# Fitting an antibody to the strands and helices of Ribonuclease PH

How does an antibody grip a surface where polar backbone groups, greasy side chains and charges lie side by side? Each polar group it buries gives up water and needs a new partner, and each side chain needs room. This is the problem posed by Ribonuclease PH from Actinomycetes, possibly represented here by a single domain, where the site spans strands, loops and helices.

Target sequence: MKRGDVIKKIKKAAKAASLEFEQYELTRHTGIRVGGTSTTISRSSSDMPDVFAETIFKQLESELGKGWWRS

Starting antibody Fv, heavy and light variable domains: VH: EVQLVESGGGLVQPGGSLRLSCAASGFTLSNSGIHWVRQAPGKGLEWVAYINLYIGSTSYADSVKGRFTISADTSKNTAYLQMNSLRAEDTAVYYCARAITYPIGDGGYIILDYMGYWGQGTLVTVSS VL: DIQMTQSPSSLSASVGDRVTITCRASQSISSSLAWYQQKPGKAPKLLIYSASTLQSGVPSRFSGSRSGTDFTLTISSLQPEDFATYYCQQHYNSVKTFGQGTKVEIK

Predicted structure:
Amino acid sequence: MKRGDVIKKIKKAAKAASLEFEQYELTRHTGIRVGGTSTTISRSSSDMPDVFAETIFKQLESELGKGWWRS
Amino acid sequence: EVQLVESGGGLVQPGGSLRLSCAASGFTLSNSGIHWVRQAPGKGLEWVAYINLYIGSTSYADSVKGRFTISADTSKNTAYLQMNSLRAEDTAVYYCARAITYPIGDGGYIILDYMGYWGQGTLVTVSS
Amino acid sequence: DIQMTQSPSSLSASVGDRVTITCRASQSISSSLAWYQQKPGKAPKLLIYSASTLQSGVPSRFSGSRSGTDFTLTISSLQPEDFATYYCQQHYNSVKTFGQGTKVEIK
């Protein structure tokens, strides 16, 4: 998946859940906060394997629901 | 080995100010988050404020918004709670607590806003 | 703000009892809930986060579950060290709220 599509998918899901979404550009990462969970995506990963994208999505399951990205 | 030590509590008159410190050891504060939580005598827990130092966000309970400011000095590995315009209802033991933080393999972090490790607390008494 | 309602406010139990404490959220919070234990004169300790994940070092007799907006902490066989006050806490968005607490006392 493209890195931008990963972020867009997260943002869309957060909005659908009425969760706060914030994005920050850090030195080597993009920071993402969804409600009470914050994670990062490396900027060097402009196009990532789907398994890496899935790891990021799993980090957000307590906020967005188990398996939320498989809709 | 993870430790949080609160200090700066004491007796203060209504309308006064006080600054609490939360000295961290066993982890780097700049990659984490710190909560302040208070407990009035004989009462339950009340969340007060949170700072996520990795992404730079802050949040406050409505009861303290505009009066309290959470901050940190990463060079001292210490978080702070500046409390202004204190009221009798601010009388409590104040705890600081560390968010759950996991490093990920590319130098980033996952931060969960739960309160994974707690200090021992410092007492603030607001009384005339 | 999201309100967290705990029940019961207190209970009496004997060593070996199965103890169940519930917490209800005023809206959906997904699984963004933690359980804390506090003994008199001490700081709270995290037991469970993300509704059902046991914190490292917490005995397996503690478990958490979710059904919609209802969250349950279960102690399968109460031990002497489990007499304490238990709090739930939501962290769905930036503002966090605790339940009022449940005191577990010796019968």

All structures and changes in binding come from computation, with nothing measured. Numbering runs sequentially along each chain. Antibody residues are marked heavy or light, and unmarked residues are the target's. Each candidate is compared with the current lead, initially the starting design.

## Heavy Y54R + heavy Y109E + heavy D113E + light N93P

Problem: What happens when these replacements alter three binding loops at once?

Solution: The candidate is a far poorer predicted binder, with no reliable pose. Originally, heavy Tyr54 rests against Leu26 and Thr40, the backbones of heavy Tyr109 and Asp113 hydrogen-bond to Thr40 and Gly36, and light Asn93 bonds to the backbone of Ser18 and Glu20. No single replacement can be blamed.

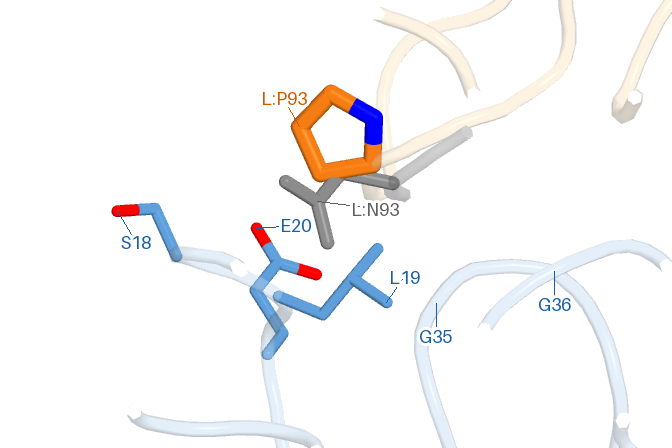
Light N93P, overlaid on the earlier pose near Ser18, Leu19 and Glu20, with the old side chain gray, the new orange and target residues blue. These views use one predicted model apiece and draw its polar contacts as dashes; the description keeps to bonds found in a majority of the models.

## Heavy I110L

Problem: Does moving a methyl branch in CDR-H3 matter?

Solution: It does: this is a better predicted binder, and it becomes the current lead. Both isomers lie against Gln59 on a target helix, so the contacts leave the gain unexplained. Leucine, branching farther from the backbone, may fit more comfortably.

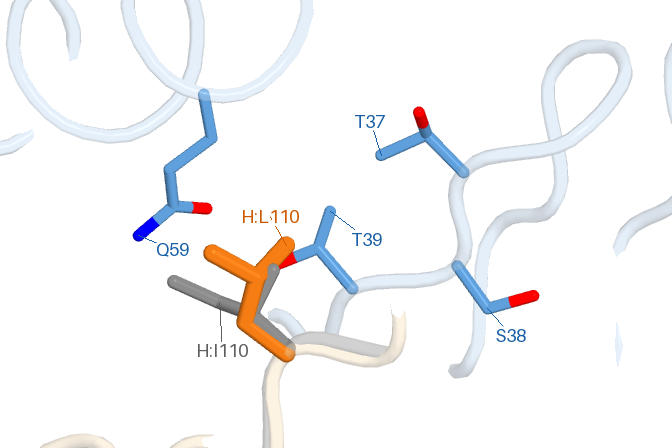
Heavy I110L beside Gln59 and Thr37 to Thr39.

## Heavy Y114G

Problem: Does CDR-H3 need this aromatic ring?

Solution: Predicted binding is about the same without it, so the lead stands. Heavy Tyr114 only grazes Ser62, and glycine makes no lasting contact. Some light-chain contacts shift, but the ring apparently contributes little.

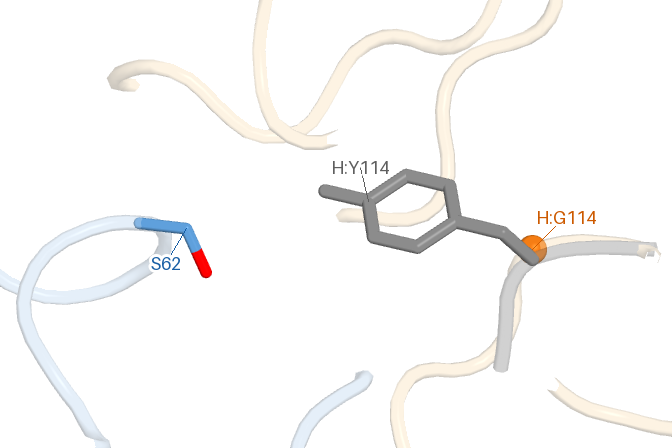
Heavy Y114G near Ser62.

## Heavy D106Y + heavy L110Q + heavy D113N + light N93R

Problem: What follows from removing two acids, making a leucine polar and adding an arginine?

Solution: A far poorer predicted binder results, and its pose is uncertain. In the lead, heavy Asp106 engages His29 and Ser42, heavy Leu110 meets Gln59, heavy Asp113 holds Gly36, and light Asn93 lies along Leu19 and Glu20. The damage could begin at several places.

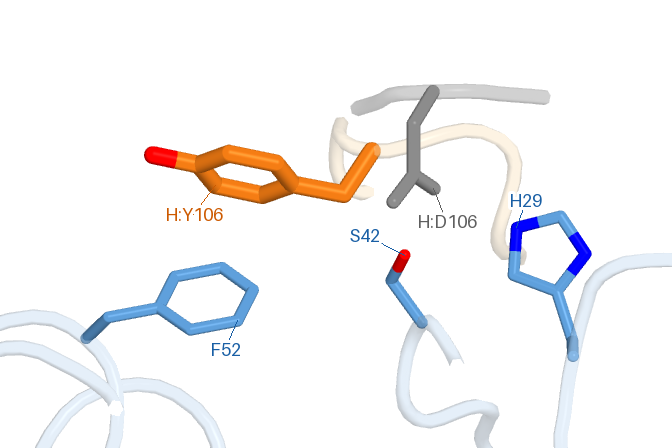
Heavy D106Y, overlaid on the earlier pose near His29, Ser42 and Phe52.

## Heavy G108T

Problem: What does a branched side chain do at this CDR-H3 glycine?

Solution: It makes a far poorer predicted binder. Heavy Gly108 bonds to His29 through its backbone, whereas threonine merely brushes Thr39 and Thr40. Heavy Asp106 also loses its backbone bond to His29, suggesting that the loop needs glycine's small size or flexibility.

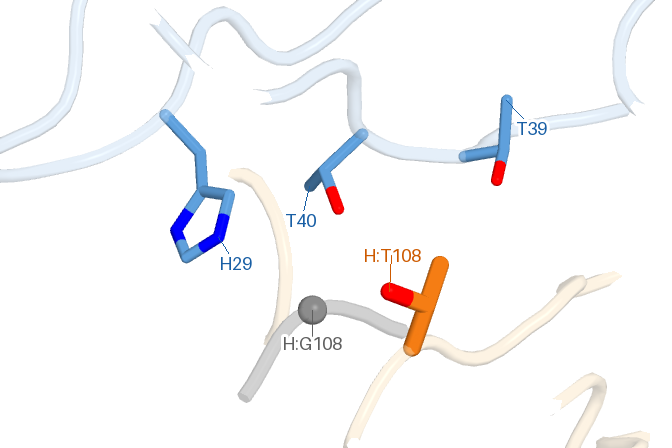
Heavy G108T among His29, Thr39 and Thr40.

## Heavy D106M

Problem: How does a flexible, nonpolar residue compare with this CDR-H3 acid?

Solution: The candidate is an equally good predicted binder, or nearly so, and is not kept. Methionine gives up aspartate's hydrogen bond and packing with Ser42 but retains the backbone bond to His29, which may matter more.

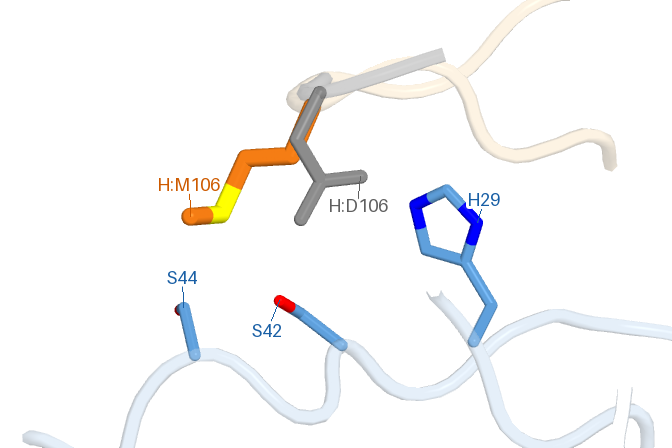
Heavy D106M near His29, Ser42 and Ser44.

## Heavy N52E + heavy S57I + light S32Y + light S94K

Problem: What do new charges and larger side chains bring to both chains?

Solution: Together they give a far poorer predicted binder. Heavy Glu52 keeps the bond to Ser38 and pairs with Arg33, heavy Ile57 meets Tyr24 and Arg33, and light Lys94 trades bonds to Glu20 for a salt bridge with Glu22. However, light Tyr32 drops serine's bonds to Ser62, and light Ser30 lets go of Ser62 and Glu63. The new salt bridges may not repay this loosened hold on the helix.

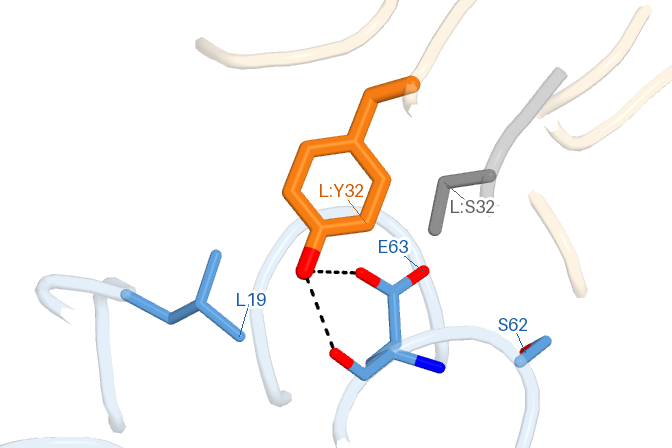
Light S32Y beside Leu19, Ser62 and Glu63.

## Heavy D106Y

Problem: What does this tyrosine do on its own?

Solution: Predicted binding hardly changes, and the lead stays. The ring leans on His29 and Ser42, the hydrogen bond to Ser42 goes, and the backbone bond to His29 survives. Tyrosine alone therefore cannot explain the earlier four-replacement result.

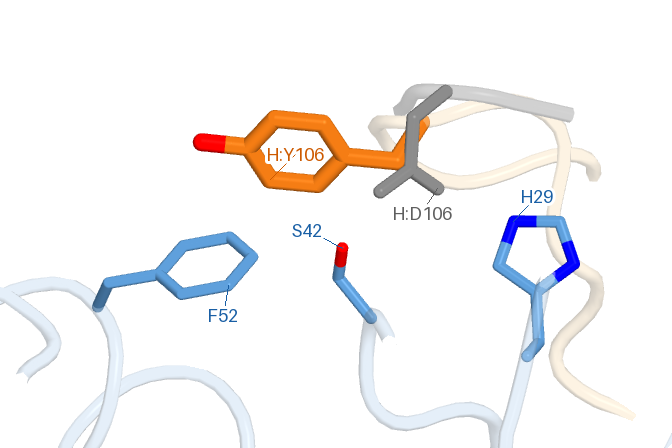
Heavy D106Y near His29, Ser42 and Phe52.

## Heavy G108Y + heavy Y109T + heavy D113N + light S50T

Problem: What if a ring moves one place along CDR-H3, alongside two conservative replacements?

Solution: This candidate is a far poorer predicted binder and cannot be placed with confidence. In the lead, heavy Tyr109 and light Ser50 only skim the target, while heavy Gly108 and Asp113 make backbone bonds to His29 and Gly36. Given the threonine result, losing the glycine is a plausible cause, though it is not isolated here.

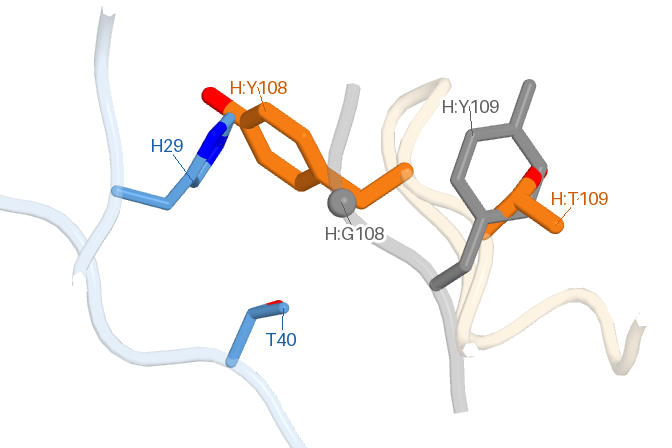
Heavy G108Y + heavy Y109T near His29 and Thr40.

## Heavy Y54A + heavy S57K + heavy I104H + light Y92H

Problem: How does exchanging two tyrosines combine with adding lysine and histidine elsewhere?

Solution: The outcome is a far poorer predicted binder. Heavy Ala54 loses most of the ring's contact with Leu26 and Thr40, and light His92 stays against Leu19 but loses the bond to Ala17's backbone. Heavy Lys57 now reaches Tyr24 and heavy His104 bonds to Thr39 and Thr40, apparently without making up the loss.

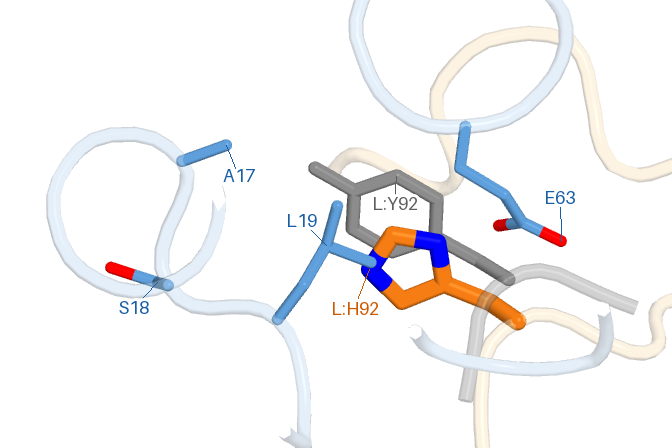
Light Y92H near Ala17, Ser18, Leu19 and Glu63.

## Heavy G107R

Problem: How does another CDR-H3 glycine respond to a long, positive side chain?

Solution: The candidate is neither a better nor a poorer predicted binder, and is set aside. Glycine scarcely reaches His29, while arginine approaches the like-charged Arg28. Water may screen the repulsion.

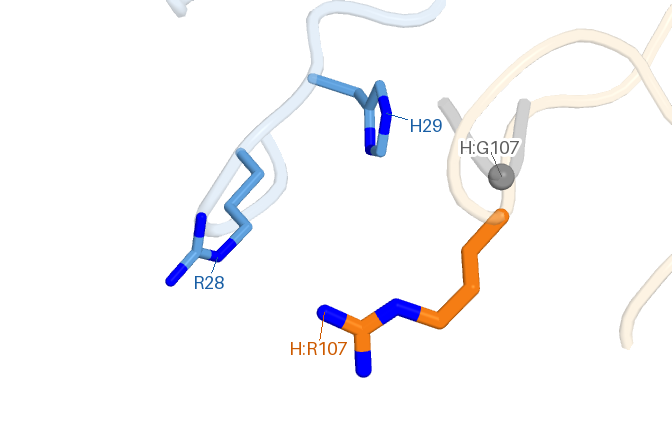
Heavy G107R near Arg28 and His29.

## Light N93G

Problem: What is this CDR-L3 side chain worth?

Solution: Without it, the antibody is a far poorer predicted binder. Light Asn93 nestles against Leu19 and Glu20 and bonds to the latter's backbone. Glycine holds neither, and light Ser94 loses its backbone bond to Glu20. The amide probably anchors this loop, consistent with the results of the proline and arginine combinations.

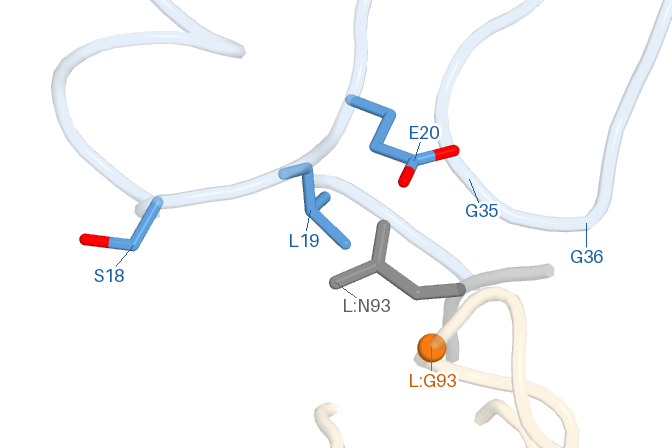
Light N93G beside Ser18, Leu19 and Glu20.

## Light S31R

Problem: Is arginine or serine preferred here in CDR-L1?

Solution: Arginine gives a poorer predicted binder. Light Ser31 sits against Ser62, joined backbone to backbone, whereas arginine keeps only a glancing contact. Its bulk may prevent that close approach.

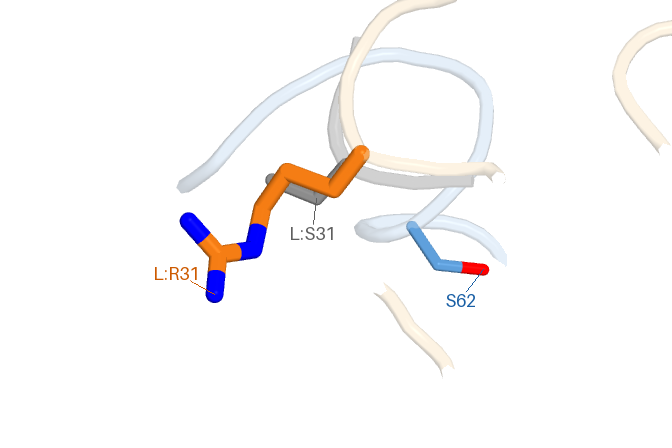
Light S31R beside Ser62.

## Heavy S57F

Problem: What does an aromatic ring do at this CDR-H2 serine?

Solution: It yields a better predicted binder, which becomes the current lead. Serine hardly reaches Glu22 and Tyr24, but phenylalanine lies against Arg33, and heavy Tyr109 gains a backbone bond to Thr40. A flat ring plausibly suits arginine's long chain and planar, charged tip. Isoleucine and lysine appeared here only in combinations, so their own effects are unknown.

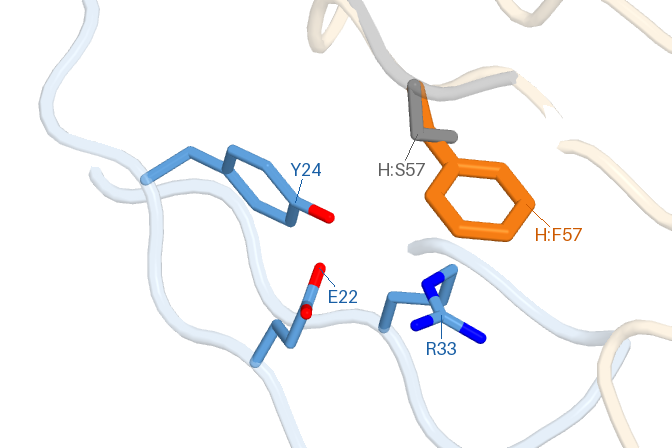
Heavy S57F near Glu22, Tyr24 and Arg33.

## Heavy I104T + heavy G105S + heavy L112I + light H91R

Problem: What comes of three modest CDR-H3 replacements and an arginine in CDR-L3?

Solution: The candidate is a better predicted binder, and all four replacements enter the current lead. Light Arg91 loses histidine's backbone-to-backbone bond with Gly36 but still bonds to that residue, adding a hydrogen bond to Thr37 and a salt bridge with Glu63. Heavy Thr104 remains marginal, heavy Ser105 just reaches Phe52, and heavy Ile112 eases away from Thr37. Arginine offers the likeliest explanation, but the credit belongs to the set.

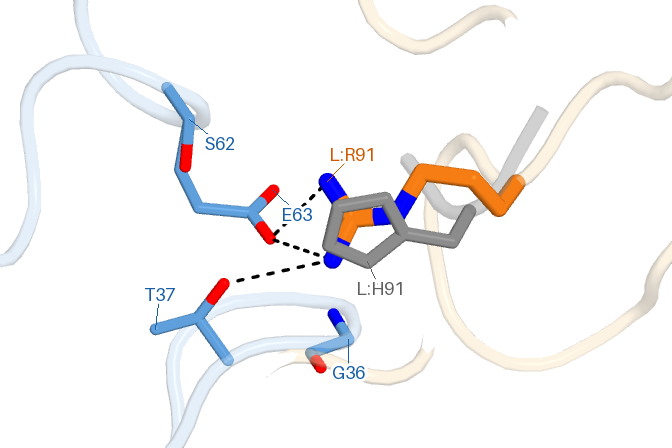
Light H91R among Gly36, Thr37, Ser62 and Glu63.

## Heavy G108S

Problem: How does a smaller hydroxyl side chain fare where threonine was tried?

Solution: Serine makes a poorer predicted binder. It bonds to His29 and Thr40, which glycine now only brushes, but heavy Asp106 loses its bonds to His29 and Ser42. As with threonine, the side chain seems to disturb its neighbor's hold.

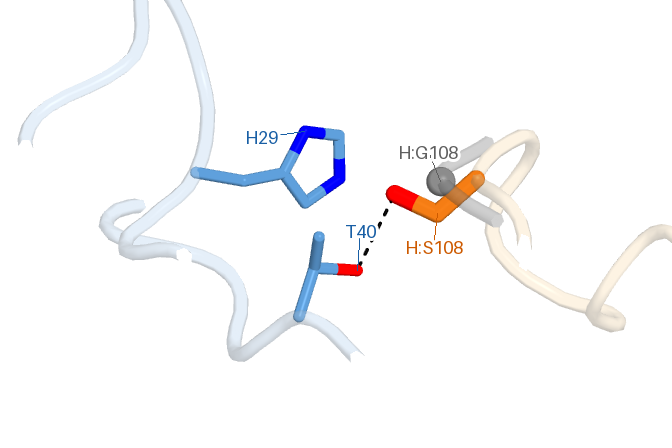
Heavy G108S near His29 and Thr40.

## Heavy D106P

Problem: What happens when proline constrains this part of CDR-H3?

Solution: Predicted binding is essentially unchanged, so aspartate stays. Contacts with Ser42 and Phe52 disappear, yet the backbone bond to His29 persists, just as with methionine and tyrosine.

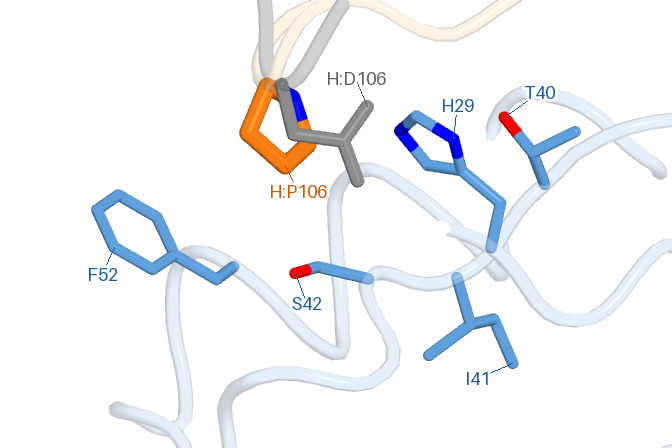
Heavy D106P near His29, Thr40, Ser42 and Phe52.

## The resulting design

The best design overall carries heavy S57F + heavy I104T + heavy G105S + heavy I110L + heavy L112I + light H91R. It is a far better predicted binder than the start, with a confidently modelled interface.

Final sequence: VH: EVQLVESGGGLVQPGGSLRLSCAASGFTLSNSGIHWVRQAPGKGLEWVAYINLYIGFTSYADSVKGRFTISADTSKNTAYLQMNSLRAEDTAVYYCARAITYPTSDGGYLIIDYMGYWGQGTLVTVSS VL: DIQMTQSPSSLSASVGDRVTITCRASQSISSSLAWYQQKPGKAPKLLIYSASTLQSGVPSRFSGSRSGTDFTLTISSLQPEDFATYYCQQRYNSVKTFGQGTKVEIK

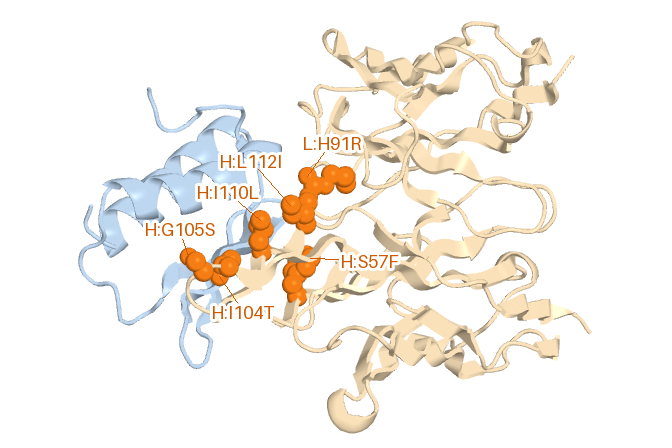
The final complex, with the target pale blue, the antibody pale orange and the replaced side chains as orange spheres.

## What this target wants

The predictions favor a CDR-H3 whose backbone does much of the binding: heavy Ile111 with Ser38, heavy Asp113 with Gly36, and heavy position 106 with His29. That last position accepts varied side chains, whereas heavy position 108 prefers glycine.

Around this core, they favor leucine at heavy 110 against Gln59 and phenylalanine at heavy 57 against Arg33. The light chain does best with a small serine at 31 and asparagine at 93 along Leu19 and Glu20. Light Arg91 paired with Glu63, and the tyrosines at heavy 54 and light 92, are supported only by combined replacements.

The predictions argue against adding a side chain at heavy 108, stripping light Asn93, or crowding the helix at Ser62. Above all, they warn against gaining new hydrogen bonds or salt bridges at the expense of existing backbone contacts.